# Side chains at the interface with a PqqD family protein

The starting design is a 93-residue minibinder against a PqqD family protein from Lachnospiraceae, whose sequence here may represent a single domain.

Target: MGRKKEKKENYLDYVFMKNPAYAWKEKEDGLVCLIIEWKGFYHWLAQKVFHRPKQSEIAMDALGSFVWKQLDGKRDMHEVAELVKQEFGEKADPVYERLIKFVEIMRDNKFVLLKEERKDA

Starting design: QKFKIDFDILKKLVNEMANSKDKKEFLKIFKKLVKYVRKSDKYKKYANQLQIMYDELKKSDAPFDKDQMLKLIRFVLLKIKAESGVINIKVIQ

Predicted structure:
Amino acid sequence: MGRKKEKKENYLDYVFMKNPAYAWKEKEDGLVCLIIEWKGFYHWLAQKVFHRPKQSEIAMDALGSFVWKQLDGKRDMHEVAELVKQEFGEKADPVYERLIKFVEIMRDNKFVLLKEERKDA
Amino acid sequence: QKFKIDFDILKKLVNEMANSKDKKEFLKIFKKLVKYVRKSDKYKKYANQLQIMYDELKKSDAPFDKDQMLKLIRFVLLKIKAESGVINIKVIQ
């Protein structure tokens, strides 16, 4: 049996958008923070489990913050990777693996949504 | 010697919960998730958090909101991923 197409190659053609259900803010240091709101019974449950009086927040590092800002529903992952290379140089290496891992986790958590994928010719 | 969490297994269980047809089926799969995470001594505190969430959901007469419950579960699993070093994030508050 042969192997299927590389997952990395498929992700390079993907276009992601931020999920509008999740607010986010840019802090004074330029880093992105995602905001997670809980509702009703689930707000109460979150307080019980996490001891949080308000919303939950997720702070991203410099690379994650930069990537997040580029996910505009228009750029594919190849274009985002090129922007990451320009911004961080060698510090982003291995850029494709790191980008795909970050975006995959964001997608799994529904923080970003797949808007389109390019089809093979 | 030490059990290591396979994140692909966690993703599969979460997808099964997302595809569940009702609260009863959701709870059945959620129980499997709690048991799986509990196998890890390293992440015992997160298994405890998931257990509390399971017990309270099971007892609750509140309208079941699968999407809200999955947000909570995914948030705990994200803390595990962050602590494991798979992703560079910090959970604040």
């Amino acid at each position: 049996m042969g192997r299927k197409k590389e997952k990395k190659e498929n992700y390079l053609d993907y276009v992601f958008m931020k999920n509008p259900a999740y607010a986010w803010k840019e802090k004074e240091d330029g880093l992105v923070c995602l905001i997670i709101e809980w509702k009703g019974f689930y707000h109460w449950l979150a307080q019980k489990v996490f001891h949080r009086p308000k919303q939950s927040e997720i702070a991203m590092d410099a690379l994650g913050s930069f990537v997040w800002k580029q996910l505009d529903g228009k750029r594919d992952m190849h274009e985002v990777a090129e922007l990451v290379k320009q911004e961080f140089g060698e510090k982003a290496d291995p850029v494709y693996e790191r980008l795909i891992k970050f975006v995959e986790i964001m997608r799994d958590n529904k923080f970003v949504l797949l808007k389109e994928e390019r089809k093979d010719a | 010697q030490k059990f290591k969490i396979d994140f692909d297994i966690l993703k599969k269980l979460v997808n099964e919960m997302a595809n569940s047809k009702d609260k009863k089926e959701f709870l059945k799969i959620f129980k499997k998730l709690v048991k799986y995470v509990r196998k890890s001594d390293k992440y015992k505190k997160y298994a405890n958090q998931l257990q509390i969430m399971y017990d309270e959901l099971k007892k609750s007469d509140a309208p079941f909101d699968k999407d809200q419950m999955l947000k909570l579960i995914r948030f705990v699993l994200l803390k595990i991923k962050a602590e494991s070093g798979v992703i560079n994030i910090k959970v604040i508050q």

The binder's helix 4 lies across target residues including Trp38, Tyr42, Phe50 and Ile58. Helix 3 meets the target helix bearing Leu45 and Val49, helix 1 reaches its Glu104 and Asp108, and a terminal strand pairs with its Glu57 and Ala59.

All structures and outcomes are computed by prediction, with no experiment behind them. Every swap is in the binder, and each mutant is made from and compared with the reference, the best design so far.

## Helix 4 and the loop after it

Problem: Binder Ile87, in a loop, rests on target Phe102 and Ile105. What does I87L do?

Solution: The mutant ranks about level, and the reference stays. Leucine keeps Ile105 but leaves Phe102, suggesting some tolerance in how this hydrophobic patch is covered.

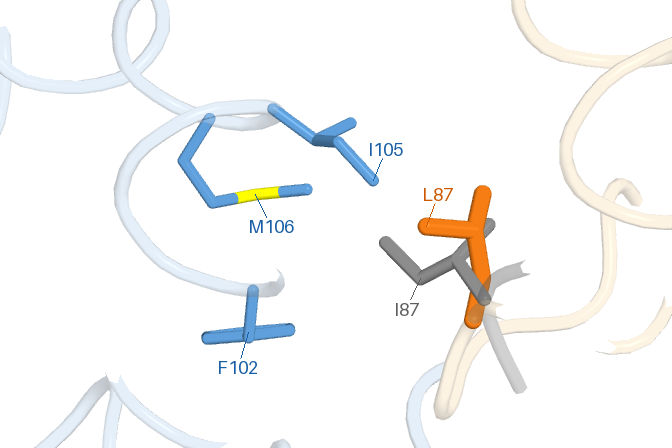
I87L beside target Phe102, Ile105 and Met106, with the old side chain gray, the new one orange and target residues blue. These views use one predicted model apiece and draw its polar contacts as dashes; the description keeps to bonds found in a majority of the models.

Problem: In helix 4, Gln68 touches target Lys39 and Tyr42, while Phe75 sits among target Ile36, Trp38, Phe50, Ser56 and Ile58. How do Q68A and F75Y fare together?

Solution: The pair is predicted to weaken binding and is dropped. Ala68 loses Lys39, while Tyr75 keeps its neighbours and hydrogen-bonds to Ser56. That bond may not repay burying a hydroxyl, though either swap could be responsible.

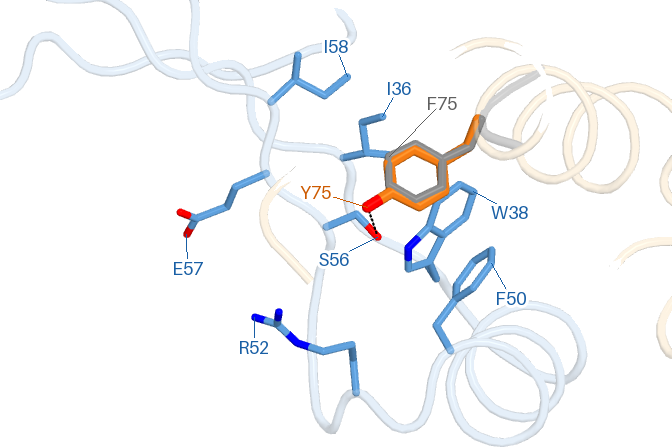
F75Y among target Ile36, Trp38, Phe50, Ser56 and Ile58.

Problem: Lys71 of helix 4 lies against target Tyr22 and Trp38 and hydrogen-bonds to the Glu37 backbone. Loop residue Asn88 hydrogen-bonds to target Asp61. What follows from K71F with N88Q?

Solution: This mutant ranks far lower and is discarded. It cannot be placed reliably on the target, so its contacts are unknown. Phenylalanine cannot donate lysine's hydrogen bond, and glutamine lengthens the reach of the amide; either might matter.

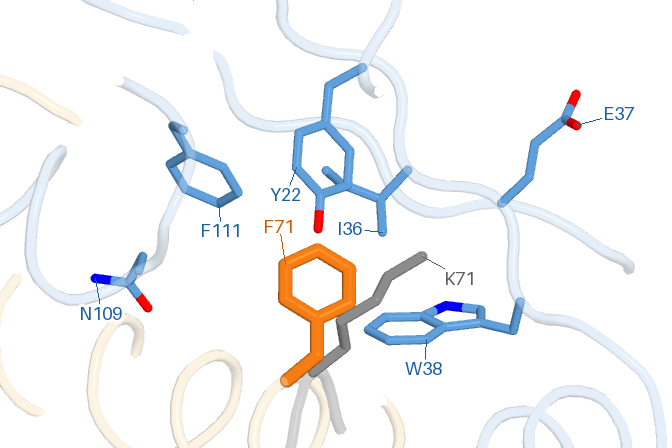
K71F near target Tyr22, Glu37 and Trp38.

## Helix 3

Problem: Binder Ile52 contacts target Lys48 and Val49. What is the effect of I52K?

Solution: The swap is predicted to strengthen binding, and the mutant becomes the reference. Lys52 keeps both contacts and adds a hydrogen bond to the Lys48 backbone. Its carbon chain probably stands in for isoleucine while its amine supplies the extra bond.

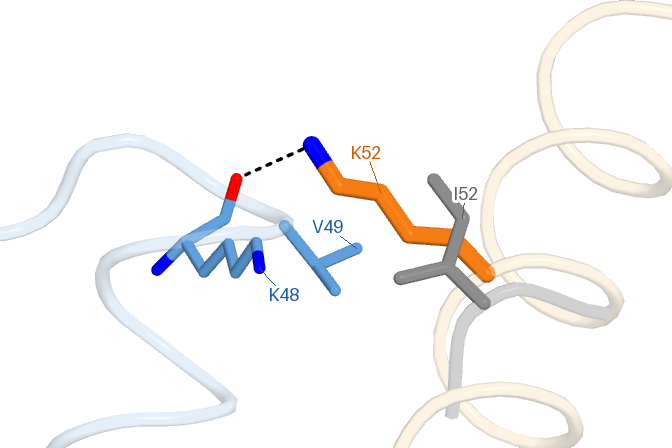
I52K beside target Lys48 and Val49.

Problem: With binder Lys52 now touching target Lys48 and Val49, how does K52R compare?

Solution: The ranking is essentially unchanged, so lysine stays. Arginine packs only against Val49 but preserves the bond to the Lys48 backbone, suggesting that either long donor serves.

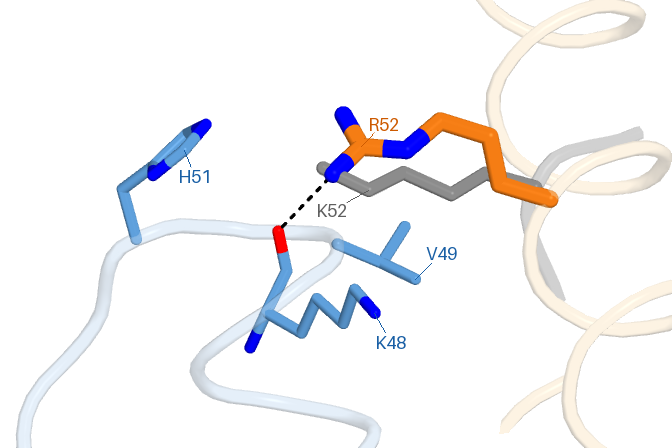
K52R near target Lys48, Val49 and His51.

## Helix 4 and neighbouring helices

Problem: In the reference, helix 4 has Gln68 against target Tyr42 and Lys81 grazing target Ile105, Asp108 and Asn109. What happens with Q68E and K81Q?

Solution: The mutant is predicted to bind far better and takes over as the reference. Glu68 touches Lys39 as well as Tyr42, and Gln81 skims Ile105 and Asn109. A more negative binder may suit this lysine-rich target, but no new salt bridge appears, and these small contact changes neither explain the gain nor single out one swap.

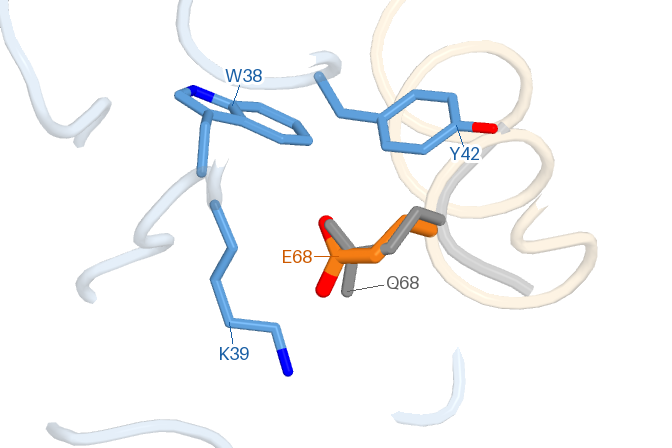
Q68E near target Trp38, Lys39 and Tyr42.

Problem: Gln49 of helix 3 touches target Val49 and Phe50. Arg74 of helix 4 hydrogen-bonds to the target's Asp108 backbone and lies against Asn109 and the similarly charged Lys110. How do Q49M and R74M fare?

Solution: They rank far lower, and neither is kept. Met49 retains its partners, whereas Met74 keeps only Asn109. Losing the backbone bond may outweigh any relief from charge repulsion, although Q49M could contribute.

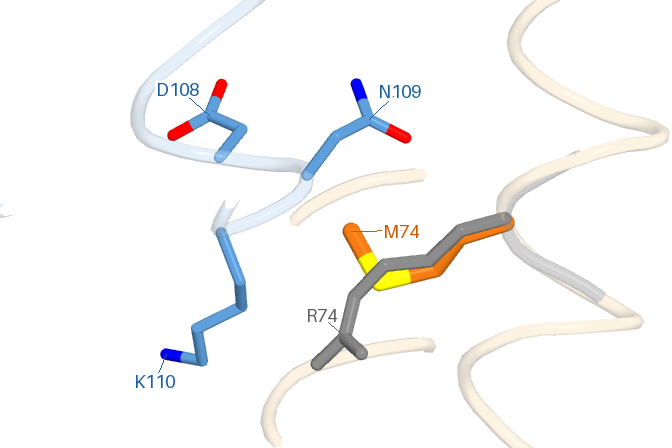
R74M beside target Asp108, Asn109 and Lys110.

Problem: Asn19 in helix 1 has no lasting contact with the target. What does N19D do?

Solution: Predicted binding is about the same, and the swap is not adopted. Asp19 also makes no stable contact, so its charge probably has little to act on.

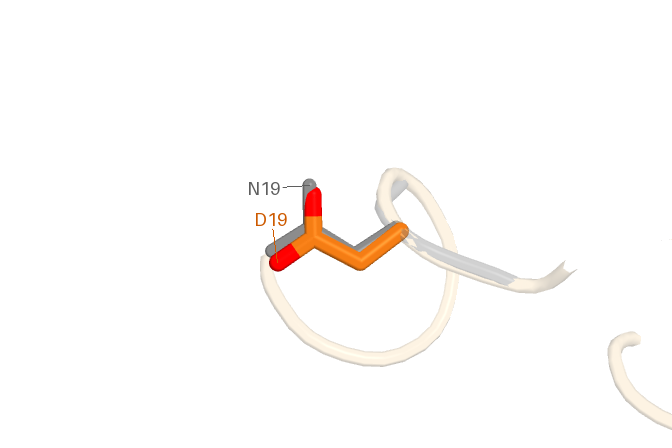
N19D, with no target residue close enough to draw.

Problem: Binder Arg74 still bonds to the target's Asp108 backbone, and loop residue Val86 brushes target Lys101 and Ile105. What comes of R74V with V86D?

Solution: The mutant is predicted to bind far worse and is set aside. Val74 touches only Asn109, and Asp86 sits near the target's negative Asp61. Repulsion may add to the cost of the missing bond. Both Arg74 replacements accompany large losses, though neither is tested alone.

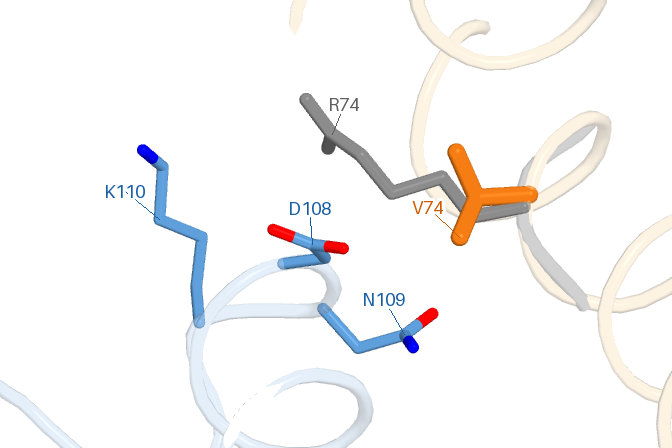
R74V beside target Asp108, Asn109 and Lys110.

## The terminal strand, helix 4 and their loops

Problem: Binder Phe75 occupies the pocket around target Trp38 and Phe50, and terminal Gln93 touches target Arg52. What is the result of F75W with Q93R?

Solution: The pair ranks far lower and is dropped. Trp75 additionally reaches target Glu57, with which Arg93 forms a salt bridge, but binder Asn88 loses target Asp61 and binder Leu78 loses target Asn109. The larger ring may push the interface out of place, or the new bridge may tug the strand.

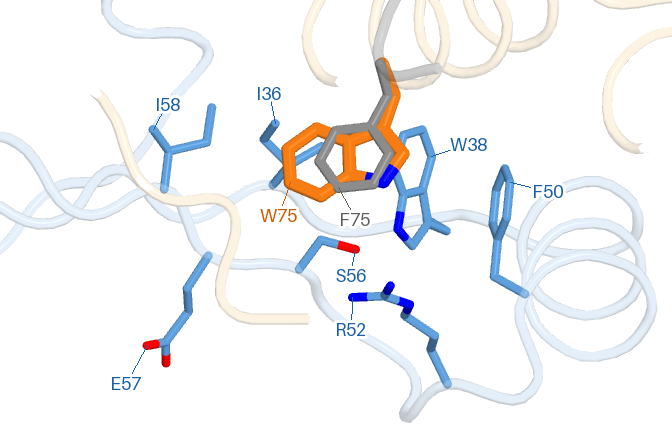
F75W among target Ile36, Trp38, Phe50, Glu57 and Ile58.

Problem: Val76 of helix 4 contacts target Phe50, and strand residue Lys90 pairs its backbone with target Ala59. How do V76M and K90L compare with the reference?

Solution: Together they are predicted to weaken binding, so the reference stands. Met76 keeps Phe50, but Leu90 leaves Ala59 for target Ile58, Met60, Phe102 and Met106, while binder Ile89 now pairs with target Asp61. Burying the leucine may draw the strand into a less favorable alignment.

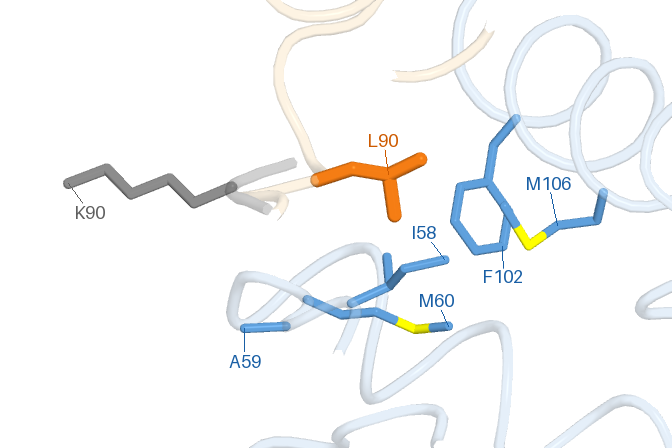
K90L near target Ile58, Ala59, Met60 and Phe102, with the old binder laid onto the new pose.

Problem: Asp65, in the loop before helix 4, rests on target Tyr42 and bonds to it through the binder's backbone. What does D65R change?

Solution: The mutant ranks about the same and is not retained. Arg65 keeps both interactions, plausibly because a backbone bond depends little on side-chain charge.

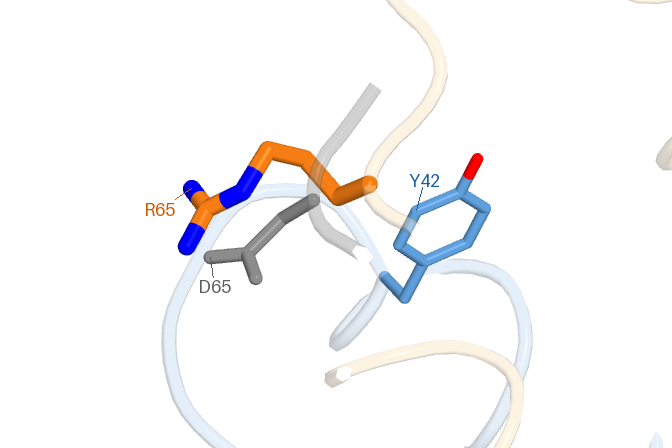
D65R beside target Tyr42.

Problem: Leu78 of helix 4 meets target Ile58, Asn109 and Phe111, and binder Ile87 covers target Phe102 and Ile105. What about L78F with I87M?

Solution: This mutant is predicted to bind worse and is discarded. Phe78 adds Ile105, and Met87 leaves Phe102, as the tolerated leucine did. The binder's Arg74 and Asn88 lose their hydrogen bonds, and its Lys11 loses a salt bridge to target Glu104. Extra bulk may be disturbing these contacts, though neither swap is isolated.

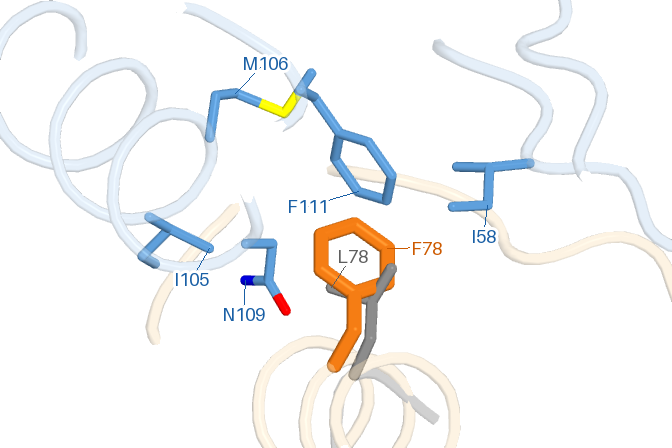
L78F among target Ile58, Ile105, Asn109 and Phe111.

## Helix 1 and the regions around helix 4

Problem: Ala18 in helix 1 makes no persistent target contact, and binder Asp65 lies on target Tyr42. How does A18E with D65R fare?

Solution: It ranks higher and becomes the reference. Glu18 forms a salt bridge with target Lys110, while Arg65 keeps Tyr42 and adds target Phe41. Since D65R alone made little difference, the new salt bridge is the likelier cause, although the swaps may cooperate.

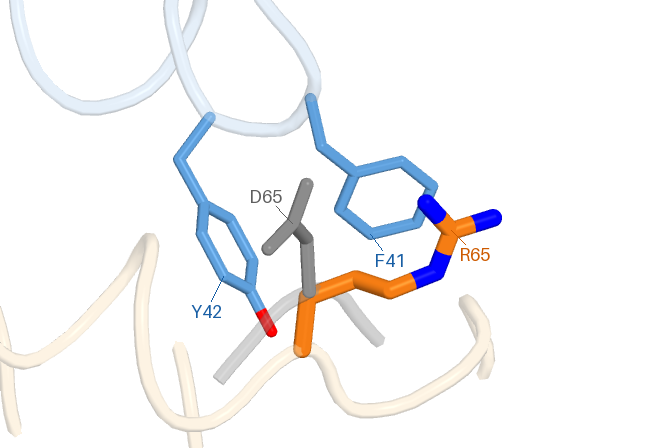
D65R beside target Phe41 and Tyr42.

Problem: Leu72 of helix 4 nestles against target Trp38, Tyr42, Leu45 and Ala46, and binder Ile87 against target Phe102 and Ile105. What do L72F and I87M do?

Solution: The swaps are predicted to weaken binding and are not carried forward. Phe72 also reaches target Phe50, but Met87 leaves its patch and only grazes target Arg98. Methionine may fit poorly, given the earlier loss involving I87M, or the ring may crowd its site.

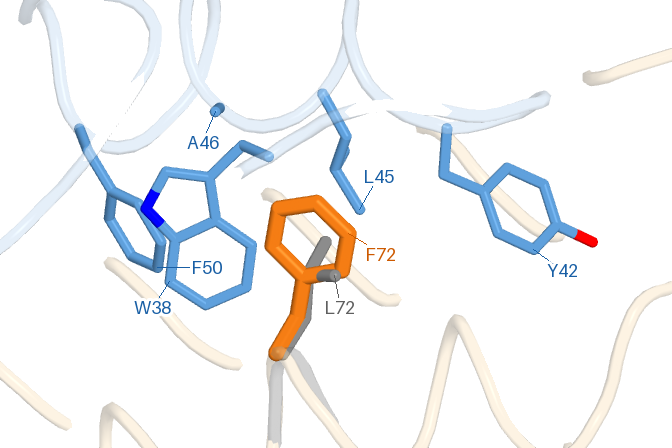
L72F among target Trp38, Tyr42, Leu45, Ala46 and Phe50.

Problem: Loop residue Pro63 lightly touches target Phe41 and Tyr42, and strand residue Ile89 lies on target Ile58. What is the outcome of P63S with I89R?

Solution: The mutant ranks far lower, leaving the reference in place. Ser63 gains a backbone bond to Tyr42, but Arg89 moves to target Phe102, and binder Arg74 loses its backbone partner. A charge at a hydrophobic position may unsettle the strand, and removing proline may loosen the loop.

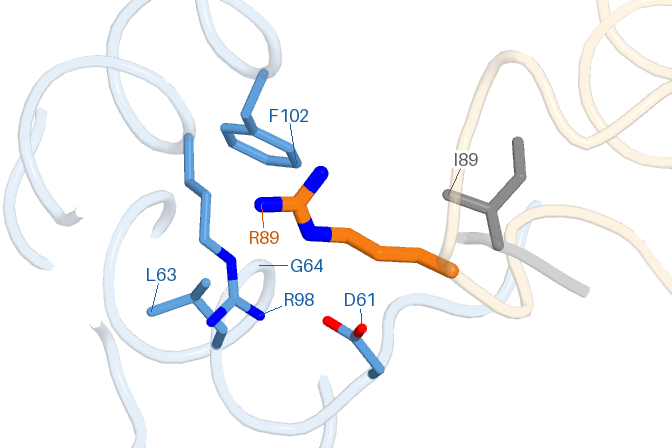
I89R near target Asp61, Arg98 and Phe102, with the old binder laid onto the new pose.

## What this target wants

The best design carries A18E, I52K, D65R, Q68E and K81Q. It is predicted to bind far better than the start, with a confidently modelled interface.

Final design: QKFKIDFDILKKLVNEMENSKDKKEFLKIFKKLVKYVRKSDKYKKYANQLQKMYDELKKSDAPFRKDEMLKLIRFVLLKIQAESGVINIKVIQ

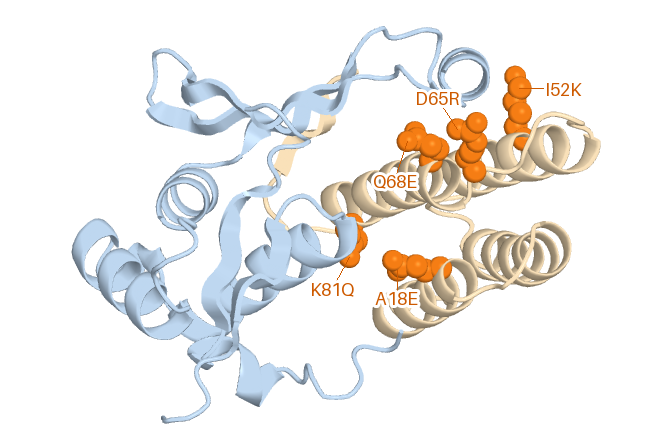
The final complex, with the target pale blue, the binder pale orange and side chains that differ from the start as orange spheres.

The predictions favor a hydrophobic face on helix 4, with Leu72, Phe75, Val76 and Leu78 kept at their present size. Beyond it, they favor isoleucine or leucine at binder position 87, a nonpolar residue at 89, and a polar Lys90 whose backbone pairs with target Ala59.

Around that core, they favor long hydrogen-bond donors aimed at the target's backbone: lysine or arginine at binder position 52, Lys71 and Arg74. The binder's Glu68 and Gln81 are favored as a pair, as is its Glu18, facing target Lys110, alongside Arg65.

The changes to avoid, according to these predictions, are bulkier core residues, nonpolar replacements for the donors, an acid near target Asp61, and swaps that shift the strand. These cautions come from paired swaps, so each is an inference about a position.